Engineer: The target is the ribonuclease P protein component from Gammaproteobacteria.

Target sequence: MERPVPGQGYGFPRSHRLASPVEFRFVFEDACRSSDSWLTVLARPNSLAHPRLGLALSRKQIRKAVDRNRIKRLVRESFRLRQAQLGTIDYVVMARTPATSVNSAVLLRALEKHWLILTRRCSGSSSP

Starting minibinder sequence: NEEEFEFLVQNAVEFYKIAKKKKSKMAEYFLKLLMGLDDEMSEEELEEFDEFMKEIKKEIKKLQ

Predicted starting complex, target first:
Amino acid sequence: MERPVPGQGYGFPRSHRLASPVEFRFVFEDACRSSDSWLTVLARPNSLAHPRLGLALSRKQIRKAVDRNRIKRLVRESFRLRQAQLGTIDYVVMARTPATSVNSAVLLRALEKHWLILTRRCSGSSSP
Amino acid sequence: NEEEFEFLVQNAVEFYKIAKKKKSKMAEYFLKLLMGLDDEMSEEELEEFDEFMKEIKKEIKKLQ
């Protein structure tokens, strides 16, 4: 078991973010999907040495910035803490409107289920 | 409207693929809207997307 280095293994640096339409397009073109009542998570293997995360929280669905920011923070924290188990995969997390009213612990557990499903489905092919 | 966009989010991959094939700029508009980049789109672009969204929603519903 490797101990994470402070500020390294737990960070969320720019290199670990999908922040442009081009980067989101990559995932949307050929993704595995896991969905429930609150979240839809897309995943696509990348060619990097680490996972990446994109957040797709539409203003048309989730009008209040506080609600979008709450969900963003929850998702980023979960991703940051689980990076070592997420594989070399790009993830896009989309929140559905009911996610704004669900308890944070419930939302977190749902997200963790999606991570598990998608890491198994997308990383089933070996990579050195 | 809000309900129609929720339908698109539920069917986001299907919508993206259809949009990419039919009119690729609409797929790009969809990604911008998902990312919360509405302010980078003109009123005309938003109206164009809304009309396209309604058309494709009907198509997706036929497949379901």

Analyst: Every structure and outcome here is a model's prediction, plausible but not verified by measurement.

Engineer: In the binder's second helix, E28 forms a salt bridge with target R25. What does E28->D do?

Analyst: The mutant ranks far worse than the starting design, which remains the incumbent. The model cannot place it reliably on the target. Aspartate keeps the charge on a shorter side chain, so charge alone seems insufficient here.

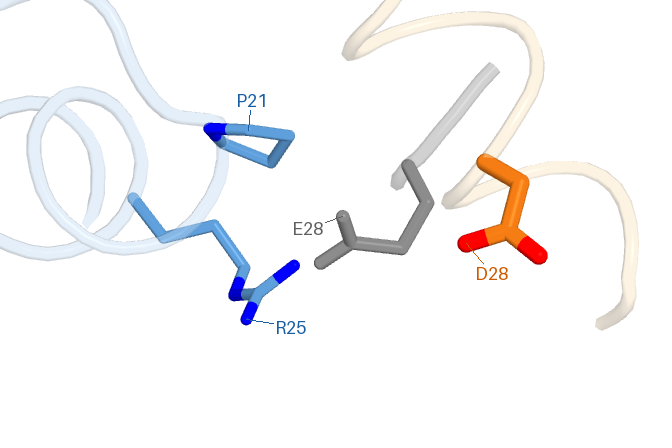
E28->D near target P21 and R25, with the old side chain gray, the new one orange and target residues blue. Throughout, dashed lines are the polar contacts of just the one model drawn; the discussion ignores those that don't recur across predictions.

Engineer: Binder Y16, in the first helix, lies against target F28. How does Y16->K fare?

Analyst: It is a much poorer predicted binder, with no dependable docking arrangement. A flexible, charged lysine is probably a poor replacement for an aromatic ring beside phenylalanine.

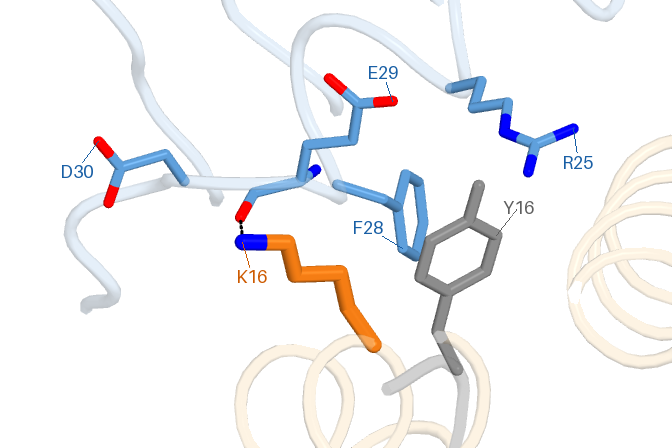
Y16->K with target R25, F28 and E29.

Engineer: What about Y16->Q together with E14->D? Besides the tyrosine's contact, that involves binder E14's salt bridge to target R33.

Analyst: Predicted affinity falls sharply. Q16 still reaches target F28, but D14 has no steady partner. The binder also loses E6's hydrogen bond to target T97 and A12's contact with target M94. Either substitution could be responsible.

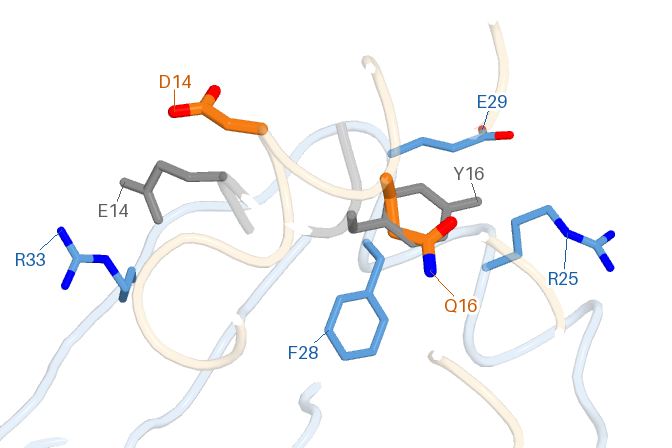
Y16->Q and E14->D with target F28, E29 and R33.

Engineer: G36, in the loop after the binder's second helix, only grazes target L57 and R59. What happens with G36->F?

Analyst: That is predicted to be very damaging, and the complex becomes uncertain. The ring may not fit so close to the target, or the loop may need a backbone shape that glycine adopts most easily.

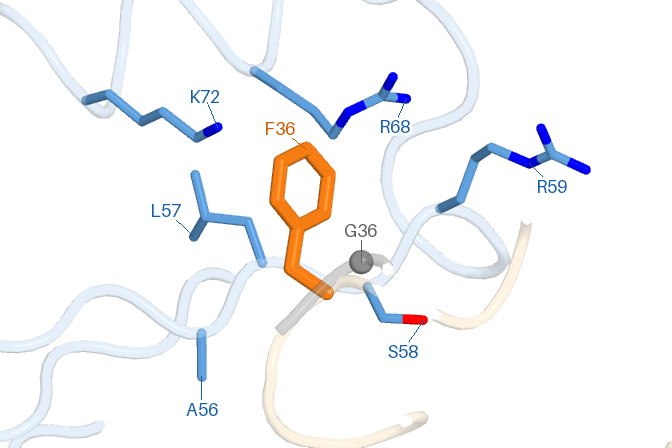
G36->F with target L57, S58 and R59.

Engineer: Take F5->D with L31->W. Binder F5 rests on target S58, K60 and Q61, and binder L31 on target F24, R25 and F28.

Analyst: The pair ranks far below the incumbent and gives no trustworthy placement. Aspartate removes a broad packing surface and tryptophan may crowd the leucine's site, but their effects cannot be separated.

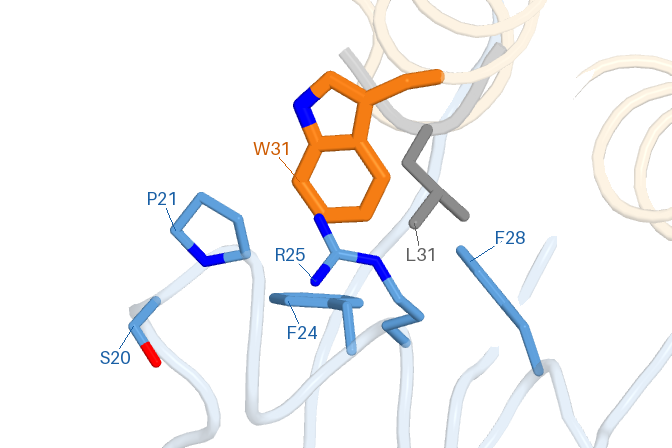
L31->W with target F24, R25 and F28.

Engineer: And F5->D with L34->F? Binder L34 sits against target F28 and M94, and its backbone hydrogen-bonds to that of target L57.

Analyst: This is expected to reduce affinity greatly. D5 keeps target K60 and Q61 but loses S58. F34 retains the backbone bond and touches target A56, S58, Q61 and M94, leaving target F28, which binder F30 now meets. Binder E6 loses its bond to target T97. The larger ring may rearrange the packing, though the aspartate could equally be at fault.

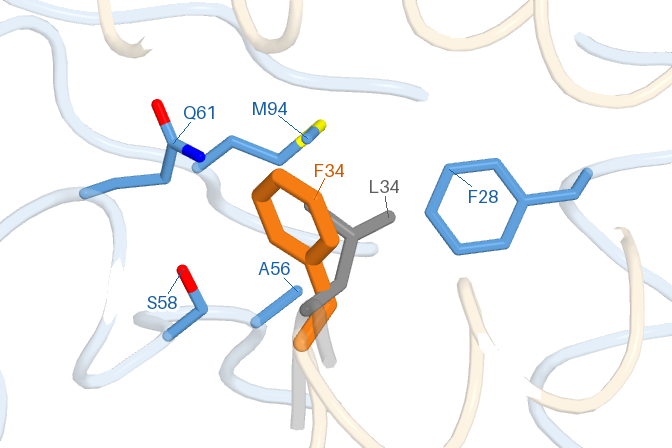
L34->F with target F28, A56, S58, Q61 and M94.

Engineer: Binder Q10 leans on target R96. Suppose Q10->W is combined with E28->D, at the salt bridge to target R25.

Analyst: The mutant ranks far worse. W10 turns to target R33, D28 makes no lasting contact, and the salt bridges from binder E14 to target R33 and binder D39 to target R59 disappear. E28->D is very damaging alone, so this says little about tryptophan.

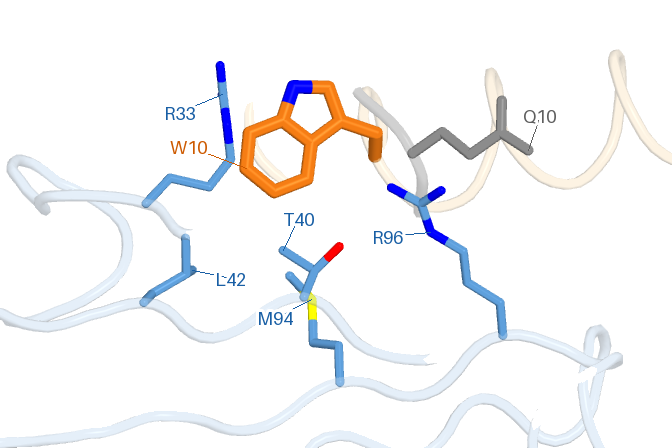
Q10->W with target R33 and R96.

Engineer: What does L34->A do by itself, given the leucine's contacts with target F28, M94 and L57?

Analyst: Predicted affinity falls. A34 touches only target F28, the backbone bond is gone, and the binder shifts. Binder Y16 gains a hydrogen bond to target E29, while binder E6 loses those to target Q61 and T97. Leucine's bulk probably helps hold the helices in position.

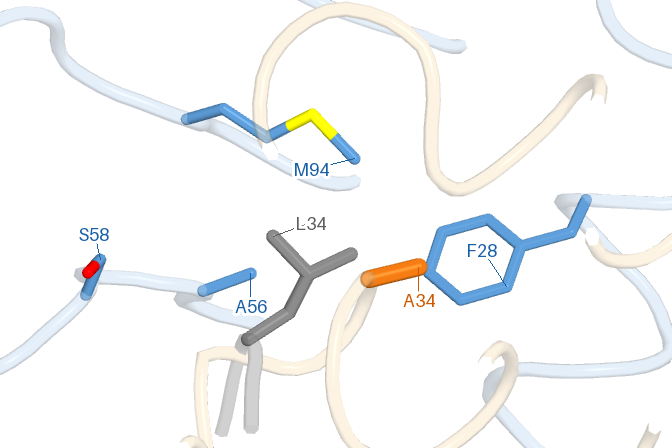
L34->A with target F28, A56 and M94.

Engineer: M35 ends the binder's second helix, touching target S20, P21 and F24. How does M35->I compare?

Analyst: It ranks better and becomes the incumbent. I35 keeps target P21 and F24 and exchanges S20 for A56, while binder E2 gains packing and a salt bridge with target R63. A compact, branched side chain may suit this nonpolar patch better than flexible methionine.

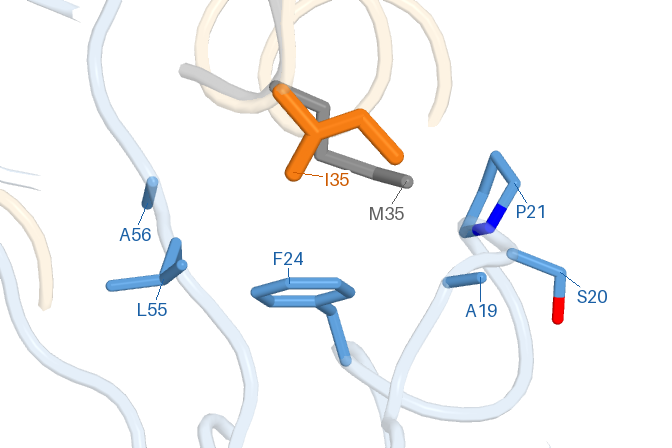
M35->I with target S20, P21, F24 and A56.

Engineer: In that design, binder V9 contacts target Q61. What about V9->N?

Analyst: It is a poorer predicted binder. N9 touches target M94 and hydrogen-bonds to the backbone of target A95, but binder E2 loses target R63 and binder E6 loses its bond to the backbone of target T97. The new bond may not repay the cost of burying a polar amide.

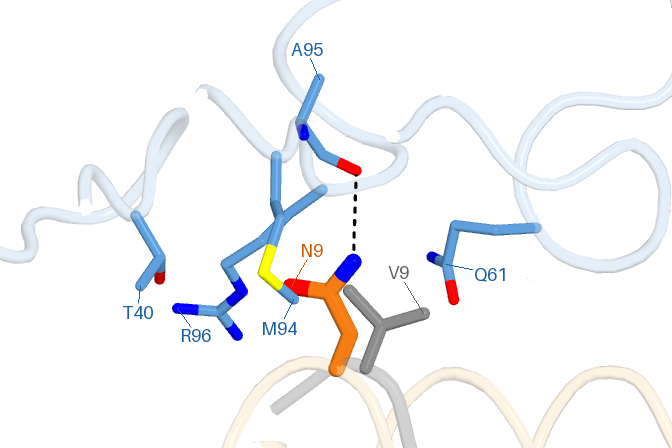
V9->N with target Q61, M94 and A95.

Engineer: Consider A12->M plus L34->F. Binder A12 nestles against target F28 and M94, while binder L34 touches target F28 and makes backbone bonds to target L57 and S58.

Analyst: Together they are predicted to be highly damaging, and the model settles on no convincing complex. Enlarging both residues may overfill the space around target F28, although neither can be blamed individually.

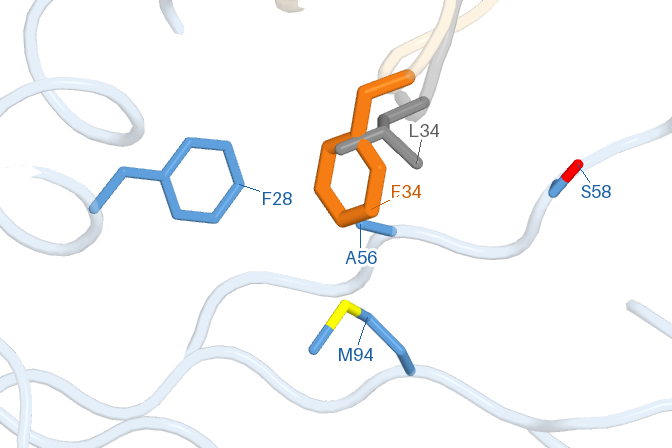
L34->F with target F28, A56, S58 and M94.

Engineer: What if that alanine, beside target F28 and M94, changes alone, as A12->P?

Analyst: The mutant ranks worse. P12 keeps both contacts, and binder D38 even gains a salt bridge to target R59, though binder E2 stops packing against target R63. Proline lacks the backbone hydrogen that a helix uses, so strain in the first helix is a plausible cause.

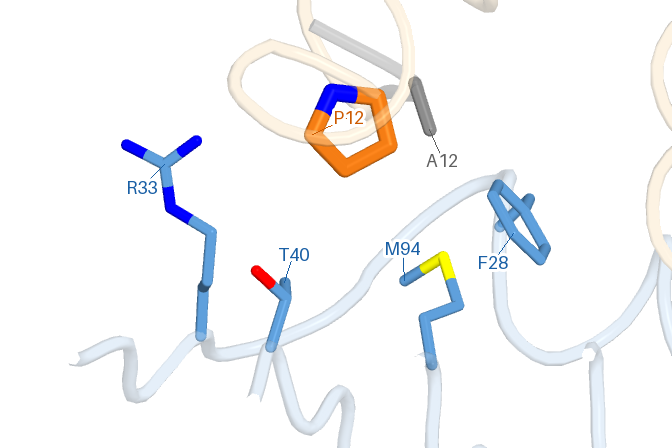
A12->P with target F28 and M94.

Engineer: Binder V13 touches target L42. Does V13->I matter?

Analyst: It is predicted to be tolerated, ranking about level, so the incumbent keeps valine. I13 holds target L42 and also reaches target F28. There seems to be room for the extra carbon but little reward.

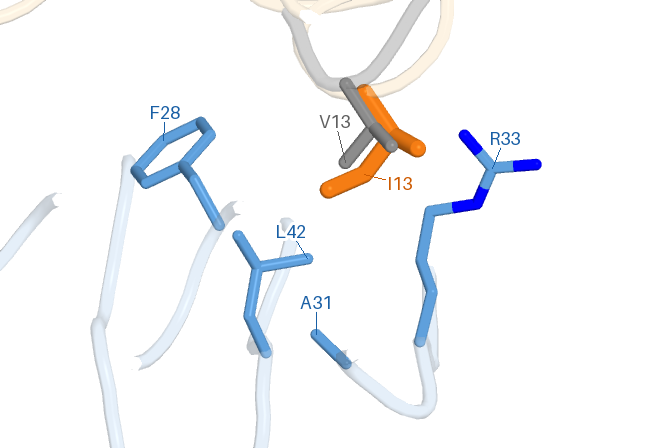
V13->I with target F28 and L42.

Engineer: Binder E6 hydrogen-bonds to target Q61 and T97, including the threonine's backbone. What follows from E6->G?

Analyst: It is expected to reduce affinity. G6 merely brushes target Q61 and R96. Binder E2 picks up hydrogen bonds to target Q61 and T97, but this apparently does not replace the glutamate, and glycine may also loosen the helix.

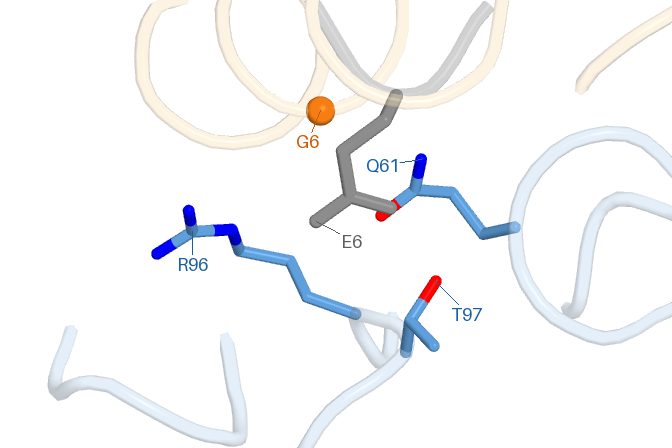
E6->G with target Q61, R96 and T97.

Engineer: How about F5->W with L37->R? Binder F5 now lies on target S58 and K60, and L37, in the binder's loop, on target P21.

Analyst: Predicted affinity rises, and this mutant takes over as the incumbent, with I35 retained. W5 spans target S58, K60 and Q61, and R37 hydrogen-bonds to the backbone of target A19, although binder L33 loses target S58 and K60. The wider ring, the new bond or both may account for the gain.

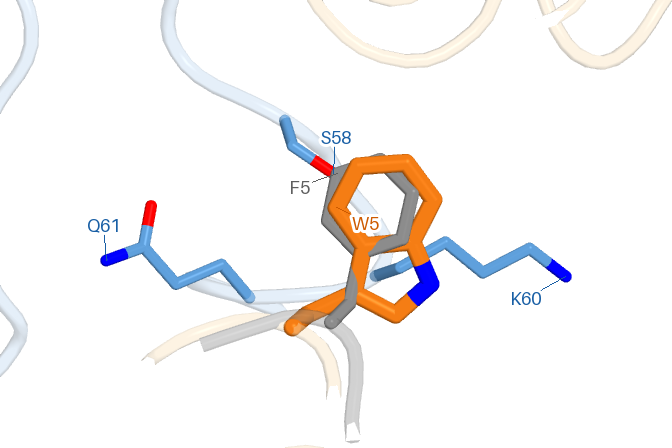
F5->W with target S58, K60 and Q61.

Engineer: K32, in the binder's second helix, hardly reaches target P21. What does K32->L give?

Analyst: The ranking is essentially unchanged, and lysine stays. L32 does settle against target P21, but a nonpolar contact at this apparently peripheral spot seems to add little.

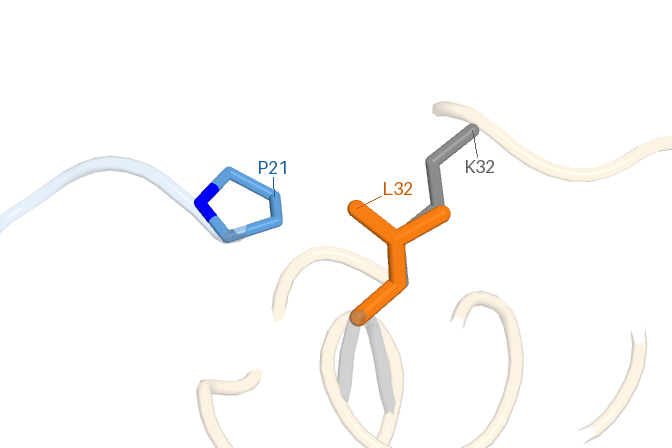
K32->L with target P21.

Engineer: Binder F30 makes only glancing contact with target F28. And F30->I?

Analyst: That mutant is a far poorer predicted binder. I30 has no steady target contact, binder A12 loses target F28, and binder E2 no longer packs against target R63. The old ring's slight contact hardly explains so large a drop, so it may instead brace the binder's own helices.

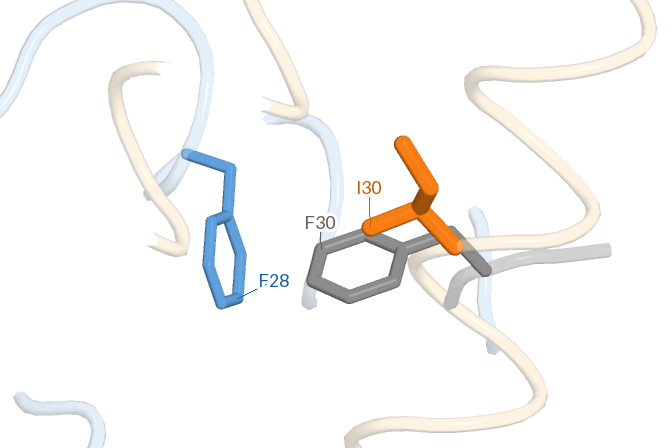
F30->I with target F28.

Engineer: Binder E28 still pairs with target R25. How does E28->D fare in this incumbent?

Analyst: It ranks far worse here too, even though D28 keeps the salt bridge. The contacts therefore don't explain the loss. Aspartate's weaker preference for helices, or a less comfortable pairing geometry, may contribute.

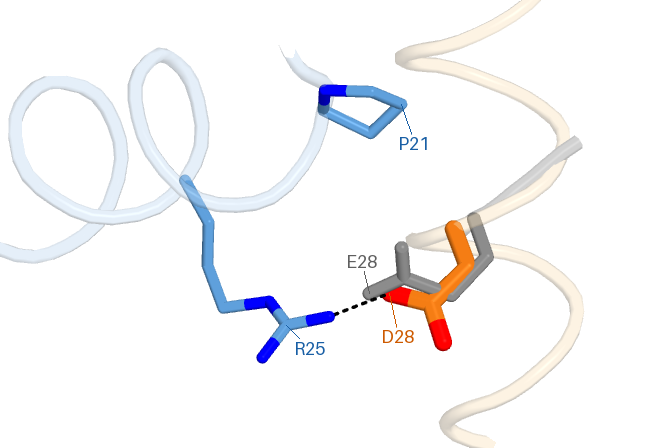
E28->D with target P21 and R25.

Engineer: What about A12->P with I35->M? Binder A12 touches target F28 and M94, and binder I35 touches target P21, F24 and A56.

Analyst: Predicted affinity drops steeply. P12 adds target T40 and L42, and M35 trades target A56 for S20. Binder W5 gains hydrogen bonds to target S58 and Q61, but binder E6 loses those to target T97, and binder L34 its backbone bond to target S58. Both substitutions probably contribute, since each residue ranks below its alternative in earlier single comparisons.

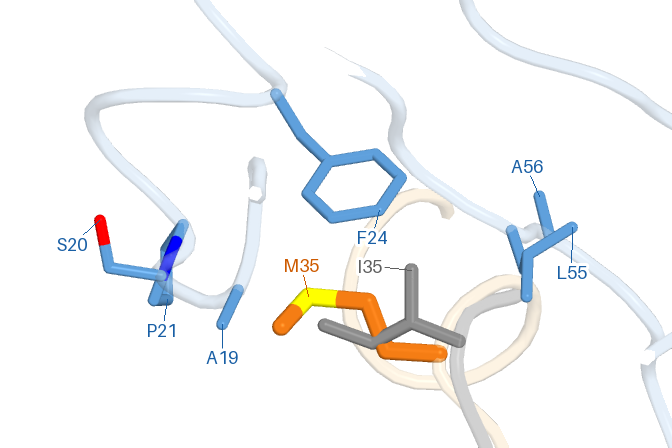
I35->M with target S20, P21, F24 and A56.

Engineer: Which design is best overall?

Analyst: The incumbent carrying M35->I, F5->W and L37->R. It ranks better than the start, and its interface is modelled with confidence.

Its sequence is: NEEEWEFLVQNAVEFYKIAKKKKSKMAEYFLKLLIGRDDEMSEEELEEFDEFMKEIKKEIKKLQ

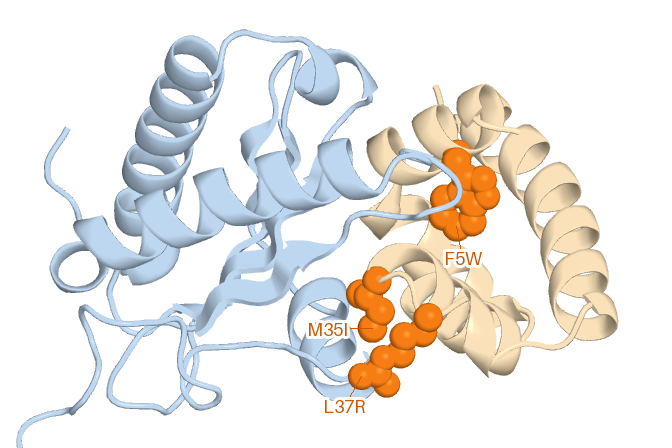
The whole final complex, with the target pale blue, the binder pale orange and side chains that differ from the start as orange spheres.

Engineer: So what does this target want from a binder?

Analyst: The predictions favor closely fitting, largely nonpolar side chains over target P21, F24, F28, L42, A56 and M94. On the binder, that means valine at 9, alanine at 12, valine or isoleucine at 13, tyrosine at 16, leucine at 31 and 34, and isoleucine at 35, with backbone bonds from 34 to target L57 and S58.

Around that core, they favor binder E6 bonding to target Q61 and T97, and glutamate at 28 facing target R25. Binder E14 and K20 add salt bridges to target R33 and E29, though neither is tested alone. Tryptophan at 5 and arginine at 37 are favored as a pair, and binder F30 and G36 are worth keeping despite their modest contact with the target.

The predictions argue against aspartate at binder position 28, proline at 12, glycine at 6, asparagine at 9, lysine at 16, alanine at 34 and a bulky ring at 36. Larger side chains at 12, 31 and 34 look risky, but that evidence comes only from combined substitutions. Extra contacts alone, as at 13 and 32, need not raise predicted affinity.